Researcher: The target is a DUF6673 domain-containing protein from Lachnospiraceae, possibly just one domain of it: MIINGVELEYDFFDLEKMKKHDEALVELQKANARIMESESDPYQKMTAQMECIERFFDILFGHGSGTAICGSNNVREHLTAFRELEEEKNRQLDECRQMAKAIAEAEVQHARKPAPAAGKLSVPAPELNRSYEDIVAGIAERAKDESAR

The starting design is a 69-residue minibinder: SSTKGEHFEANMEVFIPISLLVYEAKKSGPGRKRRLIAAAQKILKDNRSKLTKVAVGILERKIAKSIAS

Predicted starting complex, target first:
Amino acid sequence: MIINGVELEYDFFDLEKMKKHDEALVELQKANARIMESESDPYQKMTAQMECIERFFDILFGHGSGTAICGSNNVREHLTAFRELEEEKNRQLDECRQMAKAIAEAEVQHARKPAPAAGKLSVPAPELNRSYEDIVAGIAERAKDESAR
Amino acid sequence: SSTKGEHFEANMEVFIPISLLVYEAKKSGPGRKRRLIAAAQKILKDNRSKLTKVAVGILERKIAKSIAS
């Protein structure tokens, strides 16, 4: 897979890599909850959140990988990189489901003609339809309109 | 595990705009403060189902603290 121009390999069906990824997600969620609860200002919190995402990549791909993959002090780029990895995991899981479905359909063909496969094959992308910049920009525009009154 | 990744992403994406609104509200006069807090409450309401209970609880406390100040 390619994330921010960096070519990466991760087999989500390797048992050791699967466990490592699950453990890294648990630690990332716990670290984010601590950041959210803290008394730091939102800019310090965003900095800490980016560092947590970088550590997540370091765990999976080795030291320095998070900086190489996430690249900048851009929160959106860090979130996009994380999302692209999770999308690759979902793509690999969907391939496995399609292979299992094709095998089951082939076995049924020995006994009877199978129905066409049209079912859902993958986990959908996250349902959040708006970027945080879009939300903040809309709020700033509304506040400006109120001030102009 | 896919659920964990979706929750992390949603928690962070919703948290950032709410925390910025609350921060700006603390520096604002009463009228602008009320509007910014109302916007934060709306974002939380519209996205509540995507968040963990822990994240919702944290965000509710941050907004309530901002109202009280």

Where do they meet?

Modeller: On a mostly helical face of the target. Binder helix 1 lies along a hydrophobic stretch that includes target L28, I53, L79 and F82, while helix 3 meets target M36 and the acidic E37 and E39. All the complexes are computed models, and every outcome is a prediction drawn from them, not a measurement.

Researcher: Each round is compared with the best design so far, the parent sequence. What does I58R do in helix 3?

Modeller: It is predicted to be severely damaging. Binder I58 rests against target M36 and E37, and with arginine the binder cannot be placed reliably. A positive charge might seem to suit E37, but the position probably needs a compact nonpolar group against M36. I58 stays.

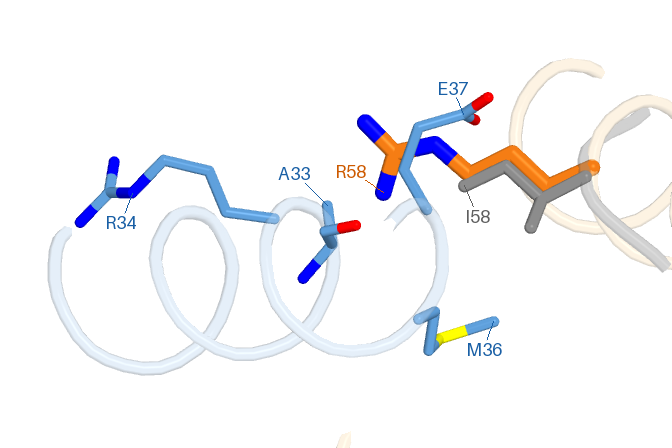
I58R laid onto the earlier pose near target M36 and E37, with the old side chain gray, the new one orange and target residues blue. In every panel, a dashed line is a polar contact in that particular model; the text counts only contacts that most of the models share.

Researcher: And I58W?

Modeller: That is predicted to weaken binding greatly too, and again no dependable binding arrangement emerges. Being hydrophobic is apparently not enough. Tryptophan and arginine are both larger than isoleucine, so limited room beside target M36 and E37 could explain both results.

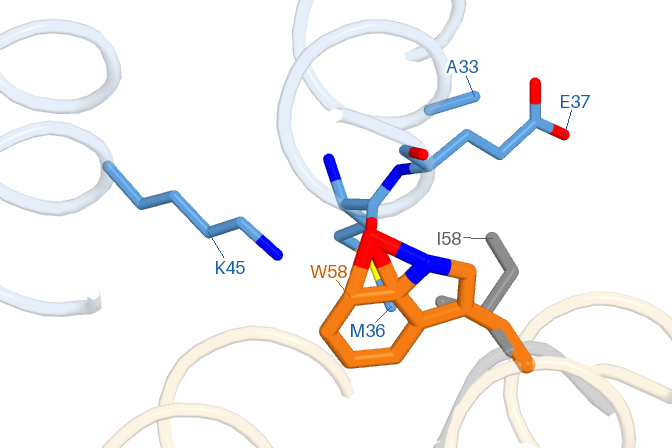
I58W with target A33, M36, E37 and K45.

Researcher: What about K4R, at the start of helix 1?

Modeller: It is predicted to be advantageous, and it enters the parent sequence. Binder K4 forms a salt bridge with target D22 and lies against L25 and V26. Arginine lacks the bridge in this model, but keeps the packing and adds hydrogen bonds with target Q29. Its longer reach and extra hydrogen-bond donors may account for the gain.

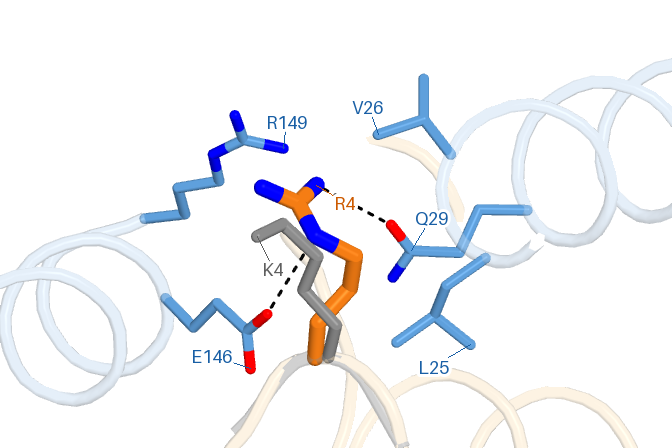
K4R, with the old binder laid onto the new pose, near target L25, V26 and Q29.

Researcher: Farther along that helix, how does S19A fare?

Modeller: The prediction is a large loss of binding, so the edit is set aside. Binder S19 only grazes target P42 and K45, yet the alanine variant has no trustworthy placement. Such light contacts do not explain the result.

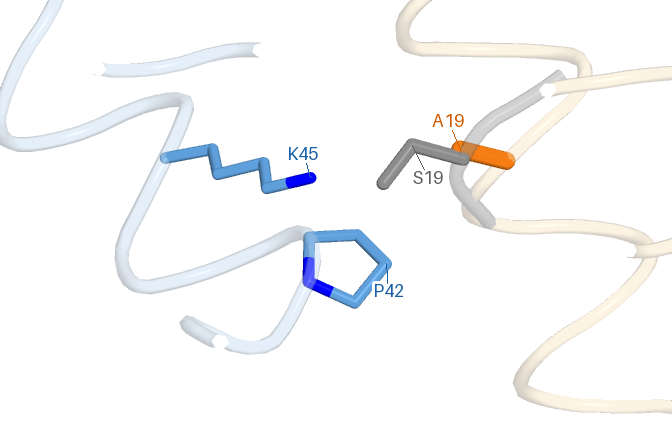
S19A beside target P42 and K45.

Researcher: What happens with E9L, also in helix 1?

Modeller: It is predicted to strengthen binding and is carried forward. Binder E9 makes a salt bridge with target R83. Leucine gives that up but still lies against R83 and also reaches F82, while binder M12 loses contact with target I53. Covering the aromatic ring is plausibly worth more than the charge pair, especially as binder E13 also pairs with R83.

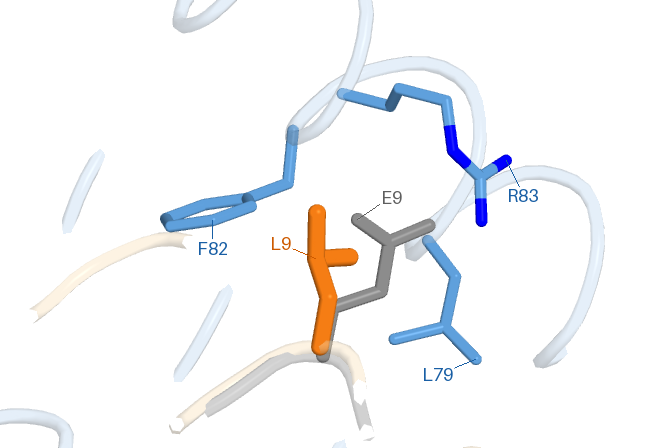
E9L with target L79, F82 and R83.

Researcher: Suppose S1R, at the N terminus, comes with F8I in helix 1.

Modeller: The pair is predicted to be tolerated, without gain, so the parent sequence stands. Binder S1 brushes the target, and R1 finds no lasting partner. I8 keeps the phenylalanine's contacts with target L28 and F82 but exchanges N32 and I53 for L25 and Q29.

The binder also shifts. Its E6 gains a hydrogen bond to target N90, and its M12 reaches L28 and N32. Its R4 loses target V26, a backbone hydrogen bond to Q29, and the D22 salt bridge it makes in the current parent sequence. These changes may cancel out.

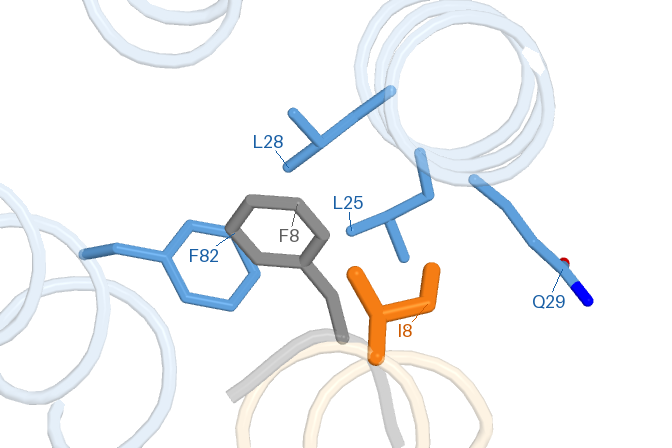
F8I, with the old binder laid onto the new pose, among target L25, L28, Q29 and F82.

Researcher: How about V54A and A55L together in helix 3?

Modeller: They are predicted to weaken binding, and neither is kept. Binder position 54 loses a faint contact with target A33, while L55 settles against M36, which alanine hardly reaches. Leucine may be too bulky there, or losing valine may cost the binder some support; the pair cannot tell us which.

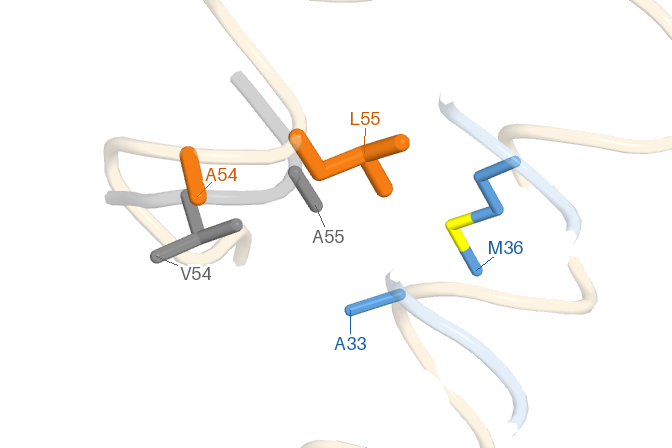
V54A and A55L with target A33 and M36.

Researcher: What if S2L, in the N-terminal loop, is combined with S19A?

Modeller: The combination is predicted to be advantageous, and both edits join the parent sequence. The contacts offer no explanation: binder position 2 loses its glancing touches on target E86 and K89, and A19 makes less contact with P42 than serine does by this stage. S19A alone is predicted to be very damaging in the earlier background, but both L2 and L9 are new since then, so the reversal cannot be assigned to one edit.

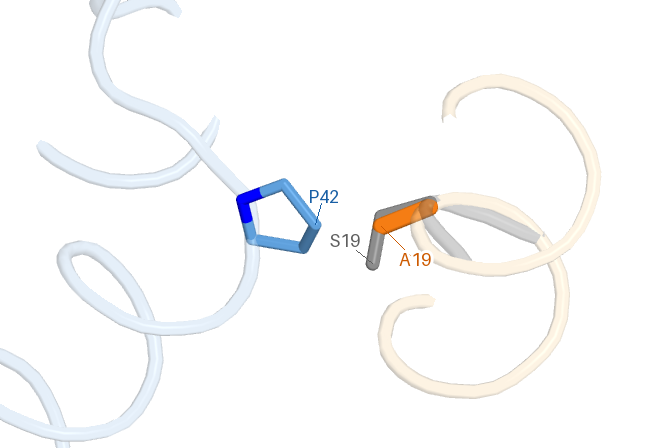
S19A beside target P42, with the old binder laid onto the new pose.

Researcher: What does Y23H do, late in helix 1?

Modeller: Predicted binding is about the same, and tyrosine stays. Binder Y23 covers target D41, P42 and Y43, whereas the smaller histidine meets only P42. Binder L9 also loses a contact with target L79. A ring against the proline may be most of what position 23 needs.

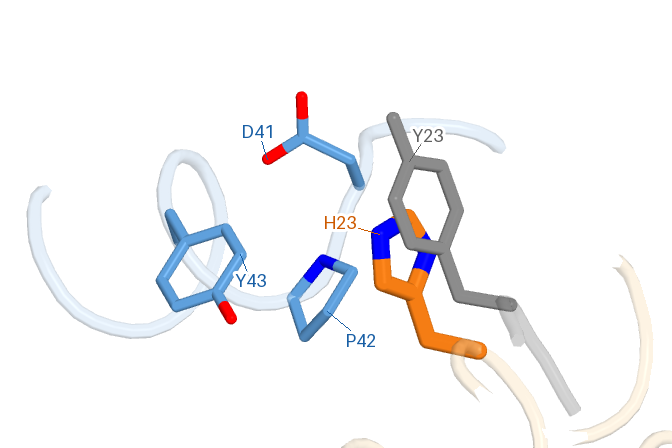
Y23H with target D41, P42 and Y43.

Researcher: And A39R in helix 2, along with A55V in helix 3?

Modeller: Together they are predicted to strengthen binding, so both are adopted. Binder V55 packs against target M36, which alanine only skims, and binder T3 gains a hydrogen bond to target E86. Position 39 has no persistent target contact either way. Valine may fill a small gap, but an indirect effect of arginine remains possible. Leucine also reaches M36 in the V54A and A55L pair, so that contact alone guarantees nothing.

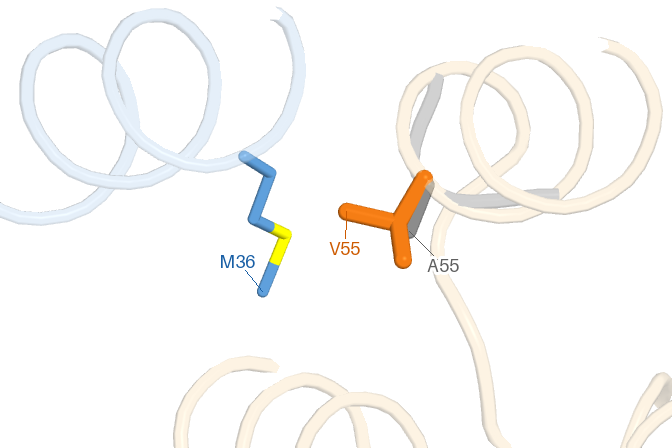
A55V beside target M36.

Researcher: What comes of returning to lysine with R4K?

Modeller: It is predicted to be tolerated, and R4 remains. Both residues pair with target D22, lie against L25 and E133, and make a backbone hydrogen bond to Q29. Lysine loses packing with V26 and Q29 but adds a backbone hydrogen bond to E133. Arginine's earlier advantage seems to depend on the surrounding sequence.

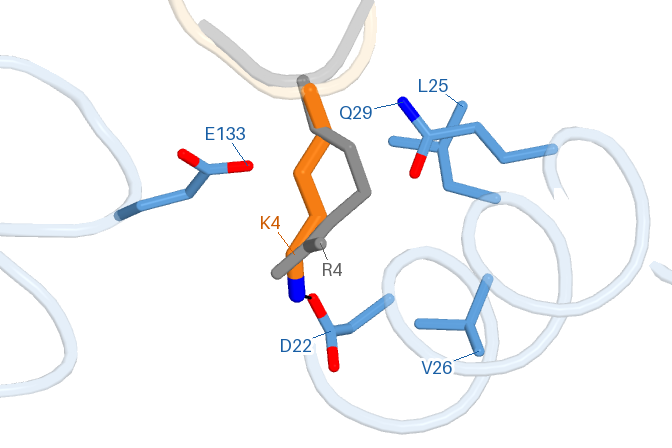
R4K with target D22, L25, V26, Q29 and E133.

Researcher: And the same exchange in helix 3, R61K?

Modeller: Little change in binding is predicted, so the parent sequence keeps arginine. Binder R61 forms a salt bridge with target E37, which the shorter lysine scarcely reaches. That bridge appears dispensable, perhaps because binder K62 and K65 also engage this acidic patch.

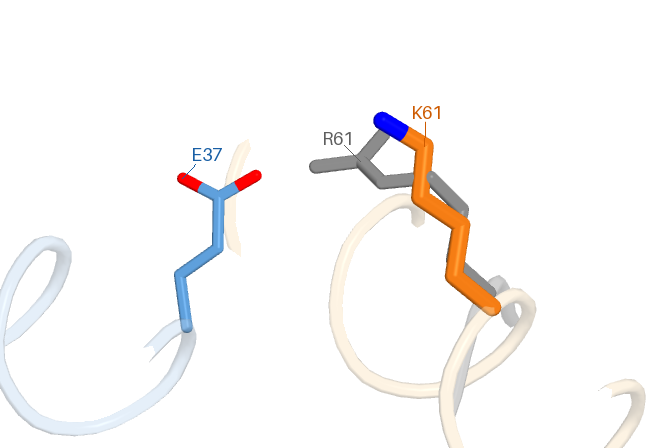
R61K beside target E37.

Researcher: Back in helix 1, what about F8Y?

Modeller: It is predicted to be damaging and is dropped. Both rings contact target L28, N32, I53 and F82, so the partners alone do not show why. One likely cost is burying tyrosine's hydroxyl in a largely nonpolar pocket. That would fit the tolerance of isoleucine here, although that variant also carries S1R.

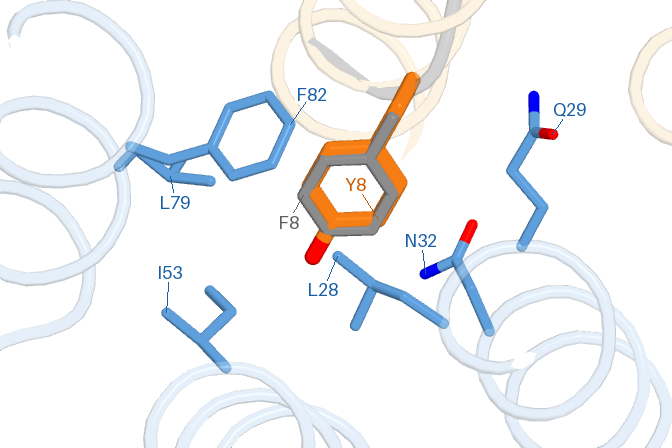
F8Y among target L28, N32, I53 and F82.

Researcher: How does G5E fare in the same helix?

Modeller: It is predicted to be neutral and is not taken up. Binder G5 lies just within reach of target L25, F82 and E86. Glutamate packs against all three and forms a salt bridge with K89. The cost of stripping water from a carboxylate near the acidic E86 may offset those additions.

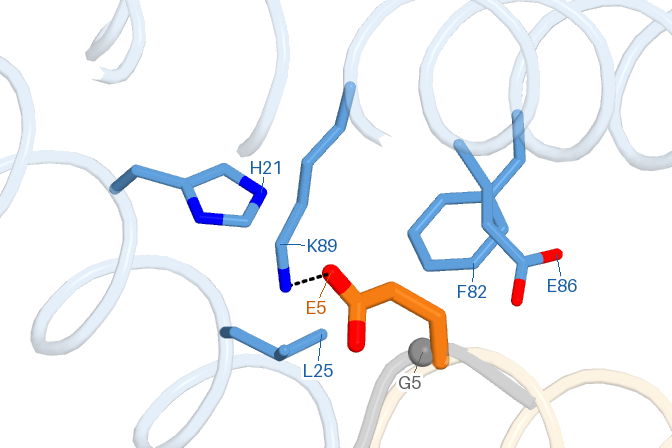
G5E with target L25, F82, E86 and K89.

Researcher: What about N11G with M12H, in the middle of helix 1?

Modeller: This pair is predicted to weaken binding sharply, and both are left out. Local contacts look similar: binder position 11 still grazes target M36, and position 12 still meets Q49 and L79. Elsewhere, binder T3 loses its hydrogen bond to target E86, and binder L9 loses target L79. Glycine could destabilize the helix, and polar, rigid histidine could fit less well than flexible methionine, but their effects are not separated.

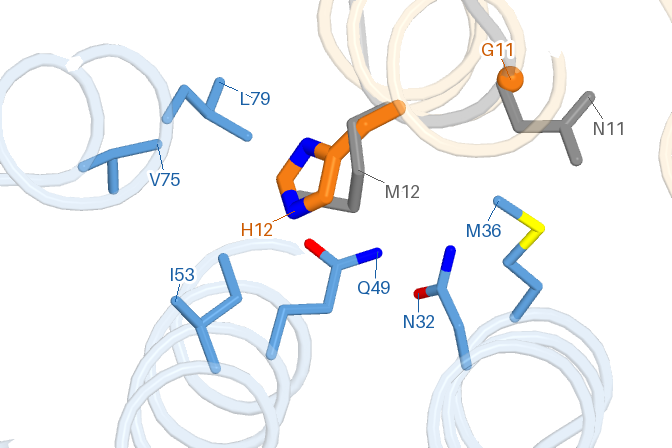
N11G and M12H with target residues including M36, Q49 and L79.

Researcher: And L9I?

Modeller: It is predicted to be tolerated, with no advantage, so leucine stays. Isoleucine holds on to target F82 and R83 but not L79, and binder R4 loses its backbone hydrogen bond to target Q29. Both isomers reach F82, unlike the starting glutamate, which supports the idea that nonpolar cover matters there.

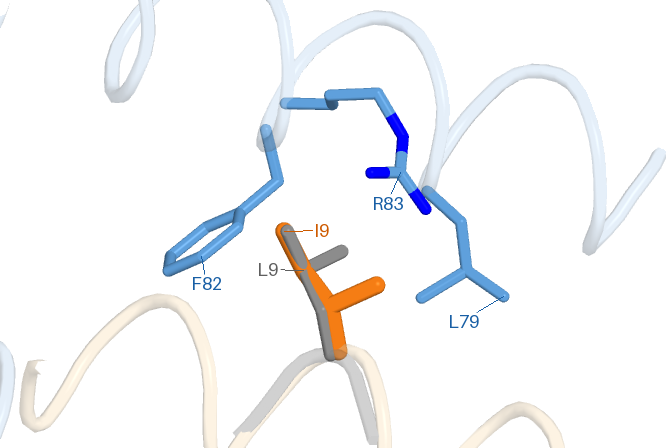
L9I with target L79, F82 and R83.

Researcher: Which design ranks best overall?

Modeller: The one carrying S2L, K4R, E9L, S19A, A39R and A55V. It is predicted to bind far better than the start, with a confidently modelled interface: SLTRGEHFLANMEVFIPIALLVYEAKKSGPGRKRRLIARAQKILKDNRSKLTKVVVGILERKIAKSIAS

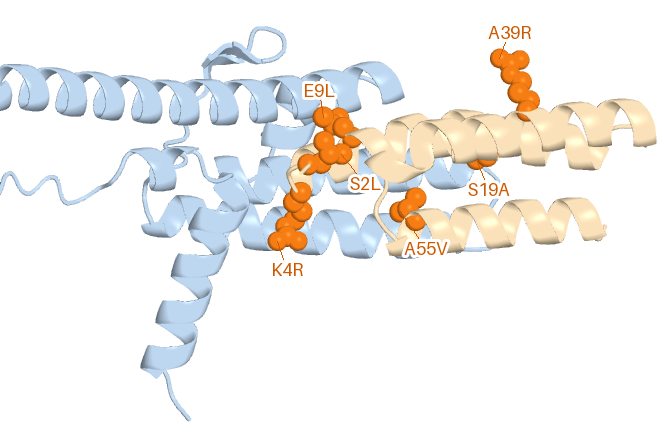
The final complex, with the target pale blue, the binder pale orange and side chains that differ from the start as orange spheres.

Researcher: So what does this target want from a binder?

Modeller: The predictions favor a nonpolar face on helix 1: phenylalanine at position 8 against target L28, I53 and F82, leucine or isoleucine at 9 over F82 and R83, and methionine at 12 against Q49 and L79. Binder F15, I16 and L20 extend that face, though none is varied, and either tyrosine or histidine serves at 23. On helix 3 they favor compact hydrophobic residues against target M36: isoleucine at 58 and, less certainly, valine at 55.

Complementary charges border this core, with arginine or lysine at binder position 4 near target D22, binder E13 at target R83, and the basic side chains of helix 3 at target E37 and E39. An extra salt bridge need not improve predicted binding, however. The predictions argue against large residues at 58, a ring hydroxyl at 8, and the pairs V54A with A55L and N11G with M12H. Alanine at 19 calls for caution, since its outcome depends on the rest of the binder.